Biochemist: What is the target, and what is the starting design?

The target, a nuclear transport factor 2 family protein from Bacteroidota, or possibly one domain of it: MRTLNNIFLKTGFIFCALLFISCNETKKEDSVMAEQEIPMLEAASQEYADLAQKTLELLSEFDLETWKEYLADDVEWYWPDGNSETRHTIKGKEELIMWWKNWKETTGGQMSFTNNTFLPIKVNKASNYYKLVGTGVLAYTDLTISLQDKSTSVRQHIVFMFDENKKISHALLYYDRTGIIELTNVVIGETE

The starting nanobody, numbered sequentially along its chain: QVQLQESGGGLVQPGGSLRLSCIASGRTFIIYKVGWFRQVPGKERTFVSGIYWFGSDTYYVNSVKGRFTISRDRAKNTVYLQMNSLKPEDTAVYYCAASLFYGEFKYWGQGTQVTVSS

The predicted pose of the binder on its target:
Amino acid sequence: MRTLNNIFLKTGFIFCALLFISCNETKKEDSVMAEQEIPMLEAASQEYADLAQKTLELLSEFDLETWKEYLADDVEWYWPDGNSETRHTIKGKEELIMWWKNWKETTGGQMSFTNNTFLPIKVNKASNYYKLVGTGVLAYTDLTISLQDKSTSVRQHIVFMFDENKKISHALLYYDRTGIIELTNVVIGETE
Amino acid sequence: QVQLQESGGGLVQPGGSLRLSCIASGRTFIIYKVGWFRQVPGKERTFVSGIYWFGSDTYYVNSVKGRFTISRDRAKNTVYLQMNSLKPEDTAVYYCAASLFYGEFKYWGQGTQVTVSS
Repeated sequence: MRTLNNIFLKTGFIFCALLFISCNETKKEDSVMAEQEIPMLEAASQEYADLAQKTLELLSEFDLETWKEYLADDVEWYWPDGNSETRHTIKGKEELIMWWKNWKETTGGQMSFTNNTFLPIKVNKASNYYKLVGTGVLAYTDLTISLQDKSTSVRQHIVFMFDENKKISHALLYYDRTGIIELTNVVIGETE
Repeated sequence: QVQLQESGGGLVQPGGSLRLSCIASGRTFIIYKVGWFRQVPGKERTFVSGIYWFGSDTYYVNSVKGRFTISRDRAKNTVYLQMNSLKPEDTAVYYCAASLFYGEFKYWGQGTQVTVSS
């Protein structure tokens, strides 16, 4: 009785009469397997979802002076154009601000983000493409672009990644740009 | 609202090099993309190379990849086309063009002749 109790206490796991040795090996194998039990992806703090939501609100208000304070100095912003080697990319906070100022001055456009979902995540293992690890947010929005008296909407996915200072280090955008491009070309061609 | 002026064309032997410049003036902040186009007499203009005014991306047609390099200096309001390993088929009038956001190329220079001949 005392010897069987010691075996059960030592293993701390499921125990069967024929499995006493297996339970002990299971404990050691669990220790070895712990190195491989780290999931690729896990939930992160809600505070990051709140940061992502705030940055989209500031962008929709076109408050670029406040918005830029949520960005890393070396932020990378990936537009949905092209493929993994040809995507239009803006690197650097000041360059990204100038891009948005150019858009606003040229188009006079307005944007809004509705039907939003923010999923805060921790990425533990990099992909072959971006090599991004750390804390991020999977954002899903209806993006509406309004130019003059016309508008178009698209379902958008954004991957936000954050640096150690809780600044956005990367934004990877995915959406169909066809309607936005068509609308922009019509309006710019008319307002020359 | 935007004016463009090309320079740097000329006569060069096959295998030679030229550097084209495109100086922008006026409301240059509204420029979104700058492109180089070329035209052979009796044919339509064709795209050669392009660059975003803000951002790092560049584009080339296959026939010039590895030989031509587009670059930009916003402080000088200038876009460059470095043309190396020139071939007789590169002979054309080269135009600089600028577009507004997502728009077609709307502003055009007057062109500069490039002639590649022995």

Structural biologist: All structures and outcomes here are model predictions, so experiments might show something different. The binder's CDR2 spans a target loop and helix: its Y52 and D57 meet the target's H88, and its F54 rests against helical E95, M98, W99 and N102. The binder's Y32 and F101 also touch target W99, while its Y102 reaches R177, I181 and T184 on another helical stretch. From the framework, R74 forms a salt bridge with target E95.

Biochemist: Is the variant with Y52S, Y59F and Y102L better, worse or the same as the starting parent?

Structural biologist: Worse, by prediction. In the parent, binder Y52 leans on target H88, Y59 grazes target T86, and Y102 hydrogen-bonds to target R177 while lying against I181 and T184. The variant cannot be placed reliably. Losing the rings at 52 and 102 could matter, but the mutations come together, so none can be singled out.

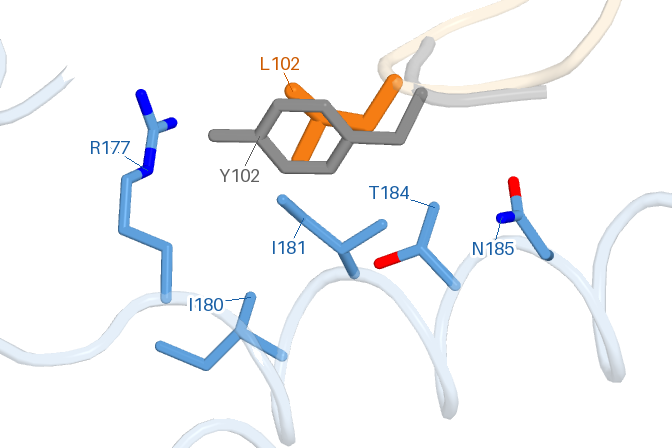
Y102L overlaid on the parent's pose near target R177, I181 and T184, with the old side chain gray, the new one orange and target residues blue. Each close-up shows one of several predicted models, with close polar atoms joined by dashes; the discussion ignores those that don't recur across predictions.

Biochemist: How is binding affected by F101Y?

Structural biologist: Negatively, the model predicts. The binder's F101 in CDR3 nestles against target W99, W103 and T106, and with tyrosine no trustworthy pose emerges. The added hydroxyl may be hard to accommodate in these largely nonpolar surroundings.

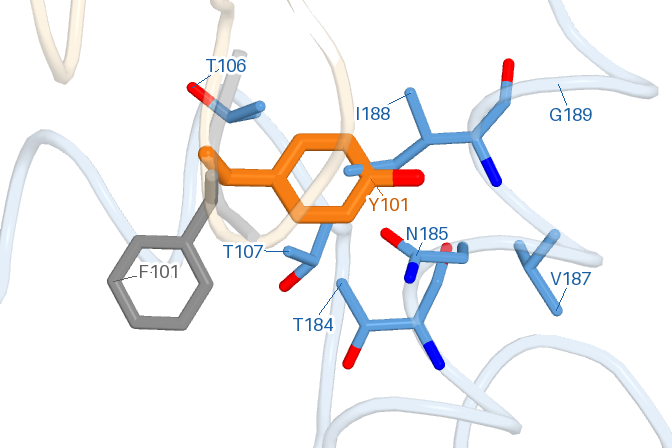
F101Y overlaid on the parent's pose near target T106, T184 and I188.

Biochemist: Tell me if F101M compromises binding.

Structural biologist: No, predicted binding is about the same. Methionine keeps the contacts with target W99 and W103 and trades T106 for T184. Elsewhere, binder Y32 gains a hydrogen bond and packing with target H88, while binder D57 loses its hydrogen bond there. A flexible nonpolar chain apparently can stand in for the ring, but the parent stays.

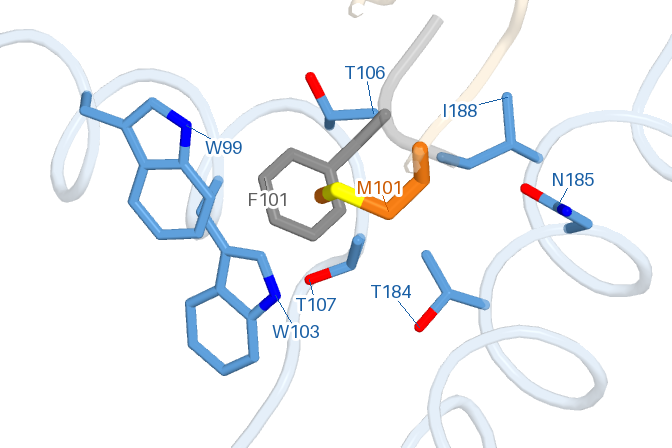
F101M among target W99, W103, T106 and T184.

Biochemist: Do R27Q, Y52K and F101H together come out better, worse or the same?

Structural biologist: They are predicted to be worse. Binder R27 only brushes target E105, but Y52 and F101 supply aromatic contacts with target H88 and the tryptophans. The variant has no dependable pose. More polar replacements may spoil that packing, though the mutations cannot be judged separately.

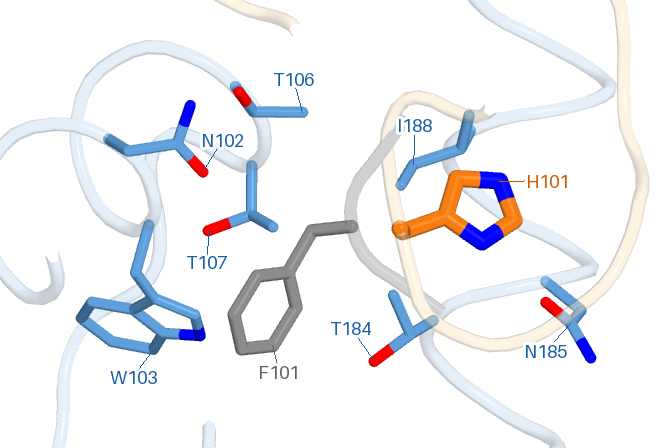
F101H overlaid on the parent's pose near target W103, T106 and T184.

Biochemist: What does F54D do to binding?

Structural biologist: It lowers predicted binding. The binder's F54 covers target E95, M98, W99 and N102, and the model cannot settle on a pose with aspartate. It probably loses the nonpolar cover while bringing a negative charge close to E95.

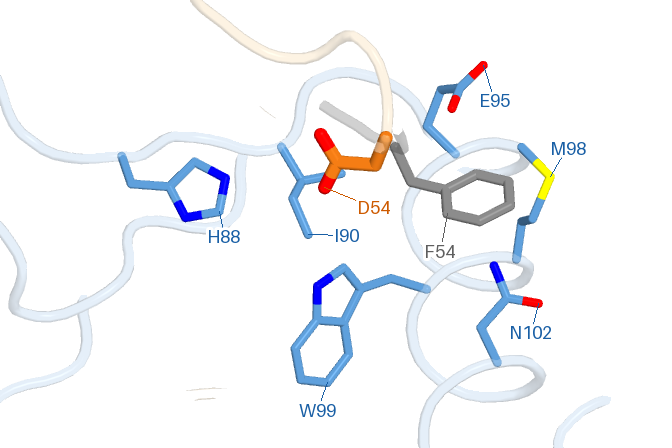
F54D beside target E95, M98, W99 and N102.

Biochemist: Does D57K compromise binding?

Structural biologist: Yes, in the prediction it does. Binder D57 lies against target H88 and hydrogen-bonds to both that residue and the T89 backbone. The lysine variant has no reliable placement. A long, positively charged chain may suit this loop poorly, with target R87 nearby.

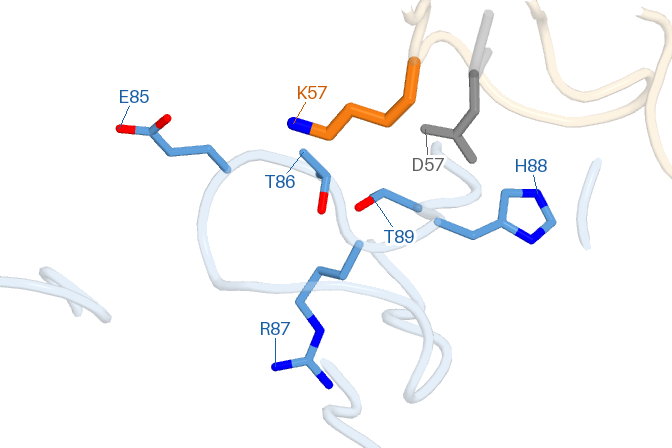
D57K beside target R87, H88 and T89.

Biochemist: Is S56K better, worse or the same?

Structural biologist: Worse, as modelled, with no convincing pose. Binder S56 hardly reaches target T89, so lost contacts do not explain it. Lysine's bulk or charge might disturb this part of CDR2.

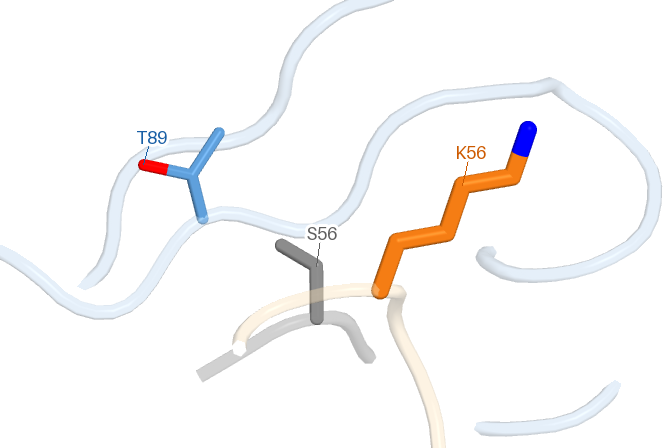
S56K near target T89.

Biochemist: How does binding respond to G55S?

Structural biologist: Negatively, according to the model. The backbone of binder G55 hydrogen-bonds to target E95, and with serine the complex becomes uncertain. Glycine permits backbone angles and close approaches that other residues resist, so even a small side chain may upset this turn.

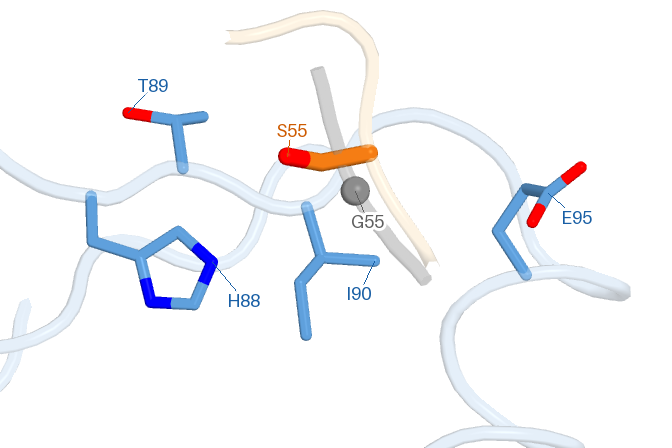
G55S near target H88, I90 and E95.

Biochemist: Tell me whether Y102V compromises binding.

Structural biologist: Yes, computed binding suffers. The binder's Y102 hydrogen-bonds to target R177 and lies along R177, I181 and T184. Valine yields no credible pose. It is nonpolar, but probably too short to span that surface, and it has no hydroxyl to offer.

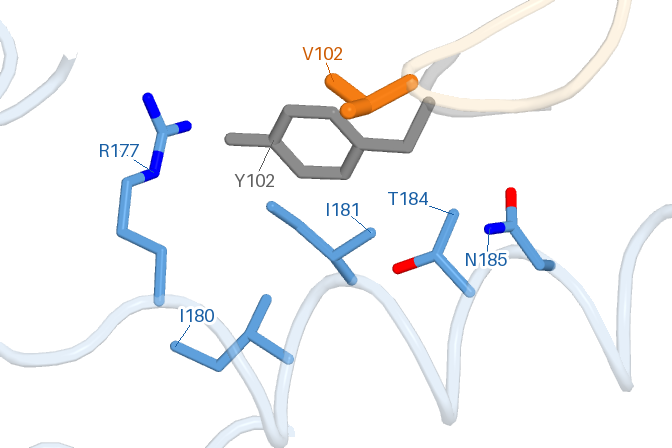
Y102V overlaid on the parent's pose near target R177, I181 and T184.

Biochemist: And K106R: better, worse or the same?

Structural biologist: About the same, by prediction. The binder's K106 in CDR3 skims target E192. Arginine sits against that residue and hydrogen-bonds to the backbone of target I188. These peripheral contacts seem to add little, and the starting design remains the parent.

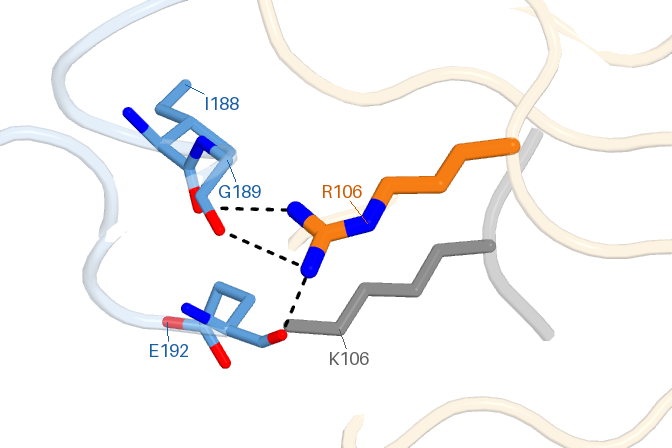
K106R near target I188 and E192.

Biochemist: How is binding affected by Y59F alone?

Structural biologist: Positively, in the prediction. Binder Y59 just grazes target T86, and phenylalanine, which lacks only the hydroxyl, makes no consistent target contact here, so the contacts do not explain the gain. It does suggest that the earlier loss with Y52S, Y59F and Y102L came from the other mutations. This variant becomes the parent.

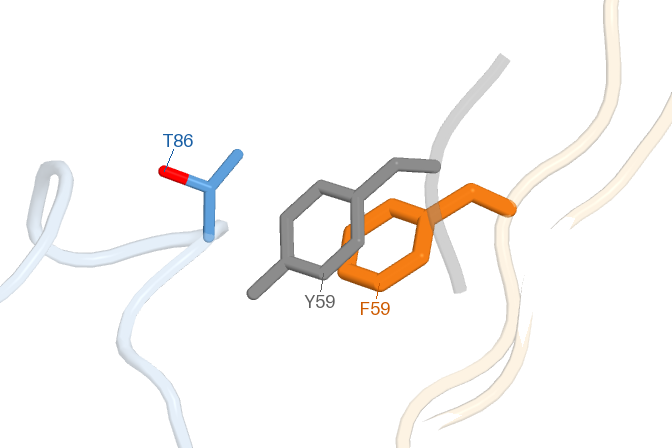
Y59F near target T86.

Biochemist: Tell me if adding F29L, I30F and D57Q compromises binding.

Structural biologist: It doesn't; it strengthens predicted binding, and the pose shifts. In CDR1, L29 keeps the backbone hydrogen bond to target N102 but loses the phenylalanine's contact with E105. The larger F30 touches target I188 as well as T106. In CDR2, Q57 gives up aspartate's hydrogen bond to target H88 but still lies against it, and now bonds to the backbone of both R87 and T89.

Binder Y32 also gains hydrogen bonds to target D81 and H88. No single mutation can take the credit, but position 57 evidently can do without a negative charge. All three carry forward.

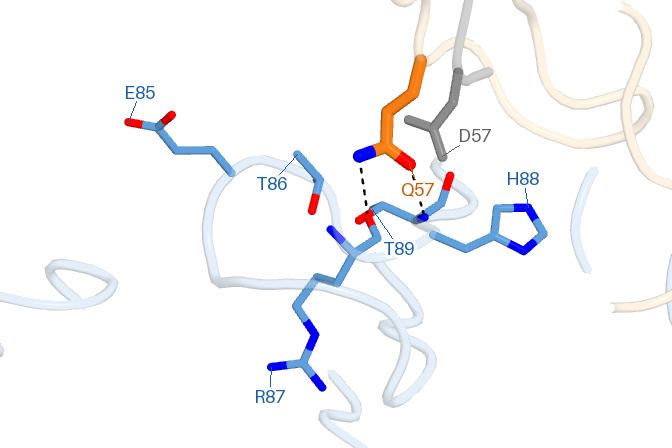
D57Q beside target R87, H88 and T89.

Biochemist: Is T28N better, worse or the same as that parent?

Structural biologist: Better, the model says. Binder T28 has no lasting target contact, whereas asparagine rests against target T106. Binder F30 leaves target I188 and gains W103 and T107, binder Y32 settles against target D81, and binder L29 loses its backbone bond to target N102. The benefit may come from reseating CDR1 as much as from asparagine's own contact. This is the new parent.

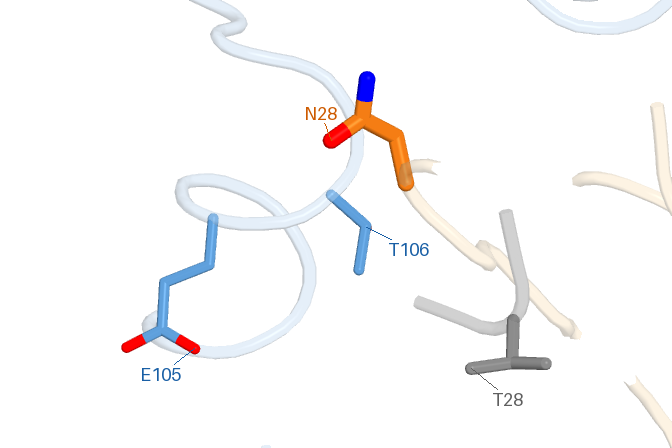
T28N near target E105 and T106, with the old binder overlaid on the new pose.

Biochemist: What happens to binding with N28Q, G55H and F101H?

Structural biologist: It is predicted to fall sharply, with no reliable pose. In the parent, binder N28 touches target T106, G55 bonds through its backbone to target E95, and F101 now contacts target W99 and I180. The loss fits the earlier trouble with replacing G55 or adding polarity at 101, but I cannot apportion it.

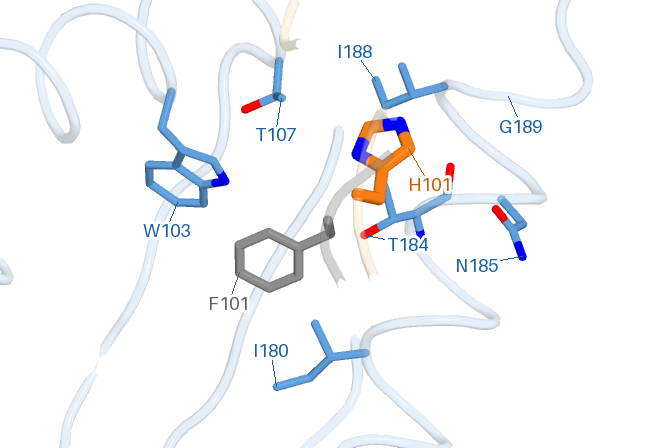
F101H overlaid on the parent's pose near target W103, I180 and T184.

Biochemist: Does L100I compromise binding?

Structural biologist: No, predicted binding is essentially intact. Binder L100 sits against target T184 and I188, while isoleucine only brushes them and G189. Binder Y32 also loses its hydrogen bond to target H88. The site seems to tolerate a looser nonpolar fit, but without a gain the parent keeps leucine.

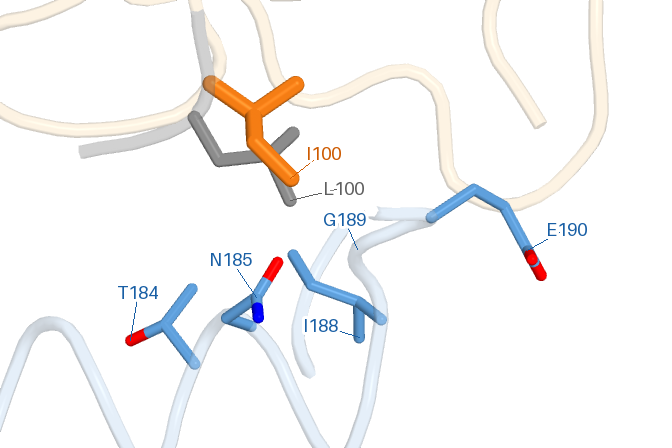
L100I near target T184, I188 and G189.

Biochemist: On this parent, is K106R better, worse or the same?

Structural biologist: About the same again, as computed. The binder's lysine now grazes target N185, and arginine makes fuller contact with it. The extra contact brings no clear benefit, so lysine stays.

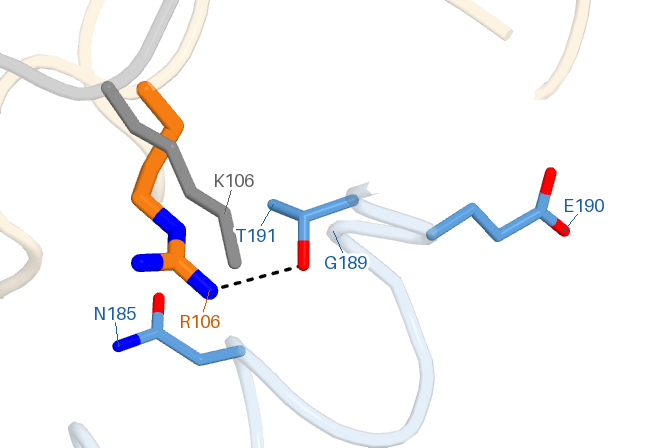
K106R near target N185 and G189.

Biochemist: How is binding affected by G55R?

Structural biologist: Very negatively, in the prediction. Binder G55 makes its backbone hydrogen bond to target E95, and the arginine variant cannot be placed with confidence. Although arginine could in principle pair with glutamate, this result and G55S both suggest that the turn needs glycine's small size or flexibility.

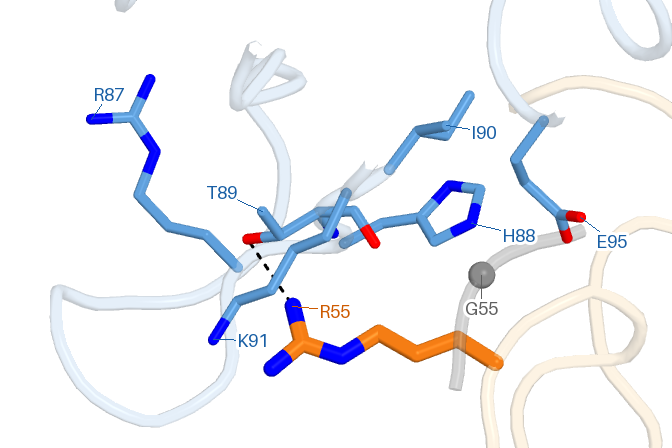
G55R near target H88, I90 and E95.

Biochemist: Which design is best overall?

Structural biologist: The one carrying T28N, F29L, I30F, D57Q and Y59F. Its predicted binding is far better than the starting design's, though the modelled interface is only moderately confident.

Its sequence: QVQLQESGGGLVQPGGSLRLSCIASGRNLFIYKVGWFRQVPGKERTFVSGIYWFGSQTFYVNSVKGRFTISRDRAKNTVYLQMNSLKPEDTAVYYCAASLFYGEFKYWGQGTQVTVSS

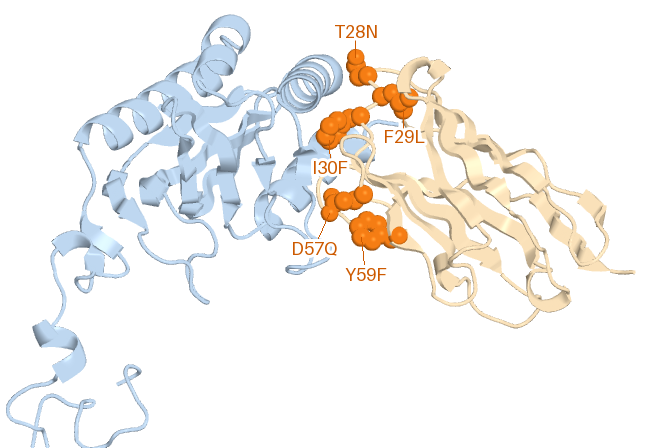
The final complex, with the target pale blue, the binder pale orange and side chains that differ from the start as orange spheres.

Biochemist: So what does this target want from a binder?

Structural biologist: The predictions favor nonpolar cover around the target's W99. In the best design, binder F30, Y32, F54 and F101 all touch it, with F54 also reaching target I90 and M98, and F30 reaching W103. Methionine can serve at 101, at least in the starting design. Binder Y102 spans target P80, D81, Y175, R177 and I181, which appears to call for a large aromatic side chain, while leucine or isoleucine suits position 100 beside target T184 and I188.

Polar contacts surround this core. Binder Y32 hydrogen-bonds to target D81 and H88, Y52 and the neutral Q57 bond to the target's backbone around H88, and G55, R72 and R74 engage target E95. The model also prefers asparagine to threonine at binder position 28, and phenylalanine to tyrosine at 59, which ends up against target T86.

On the binder, the predictions argue against replacing G55, putting aspartate at 54 or lysine at 56 or 57, adding a hydroxyl at 101, or shrinking Y102.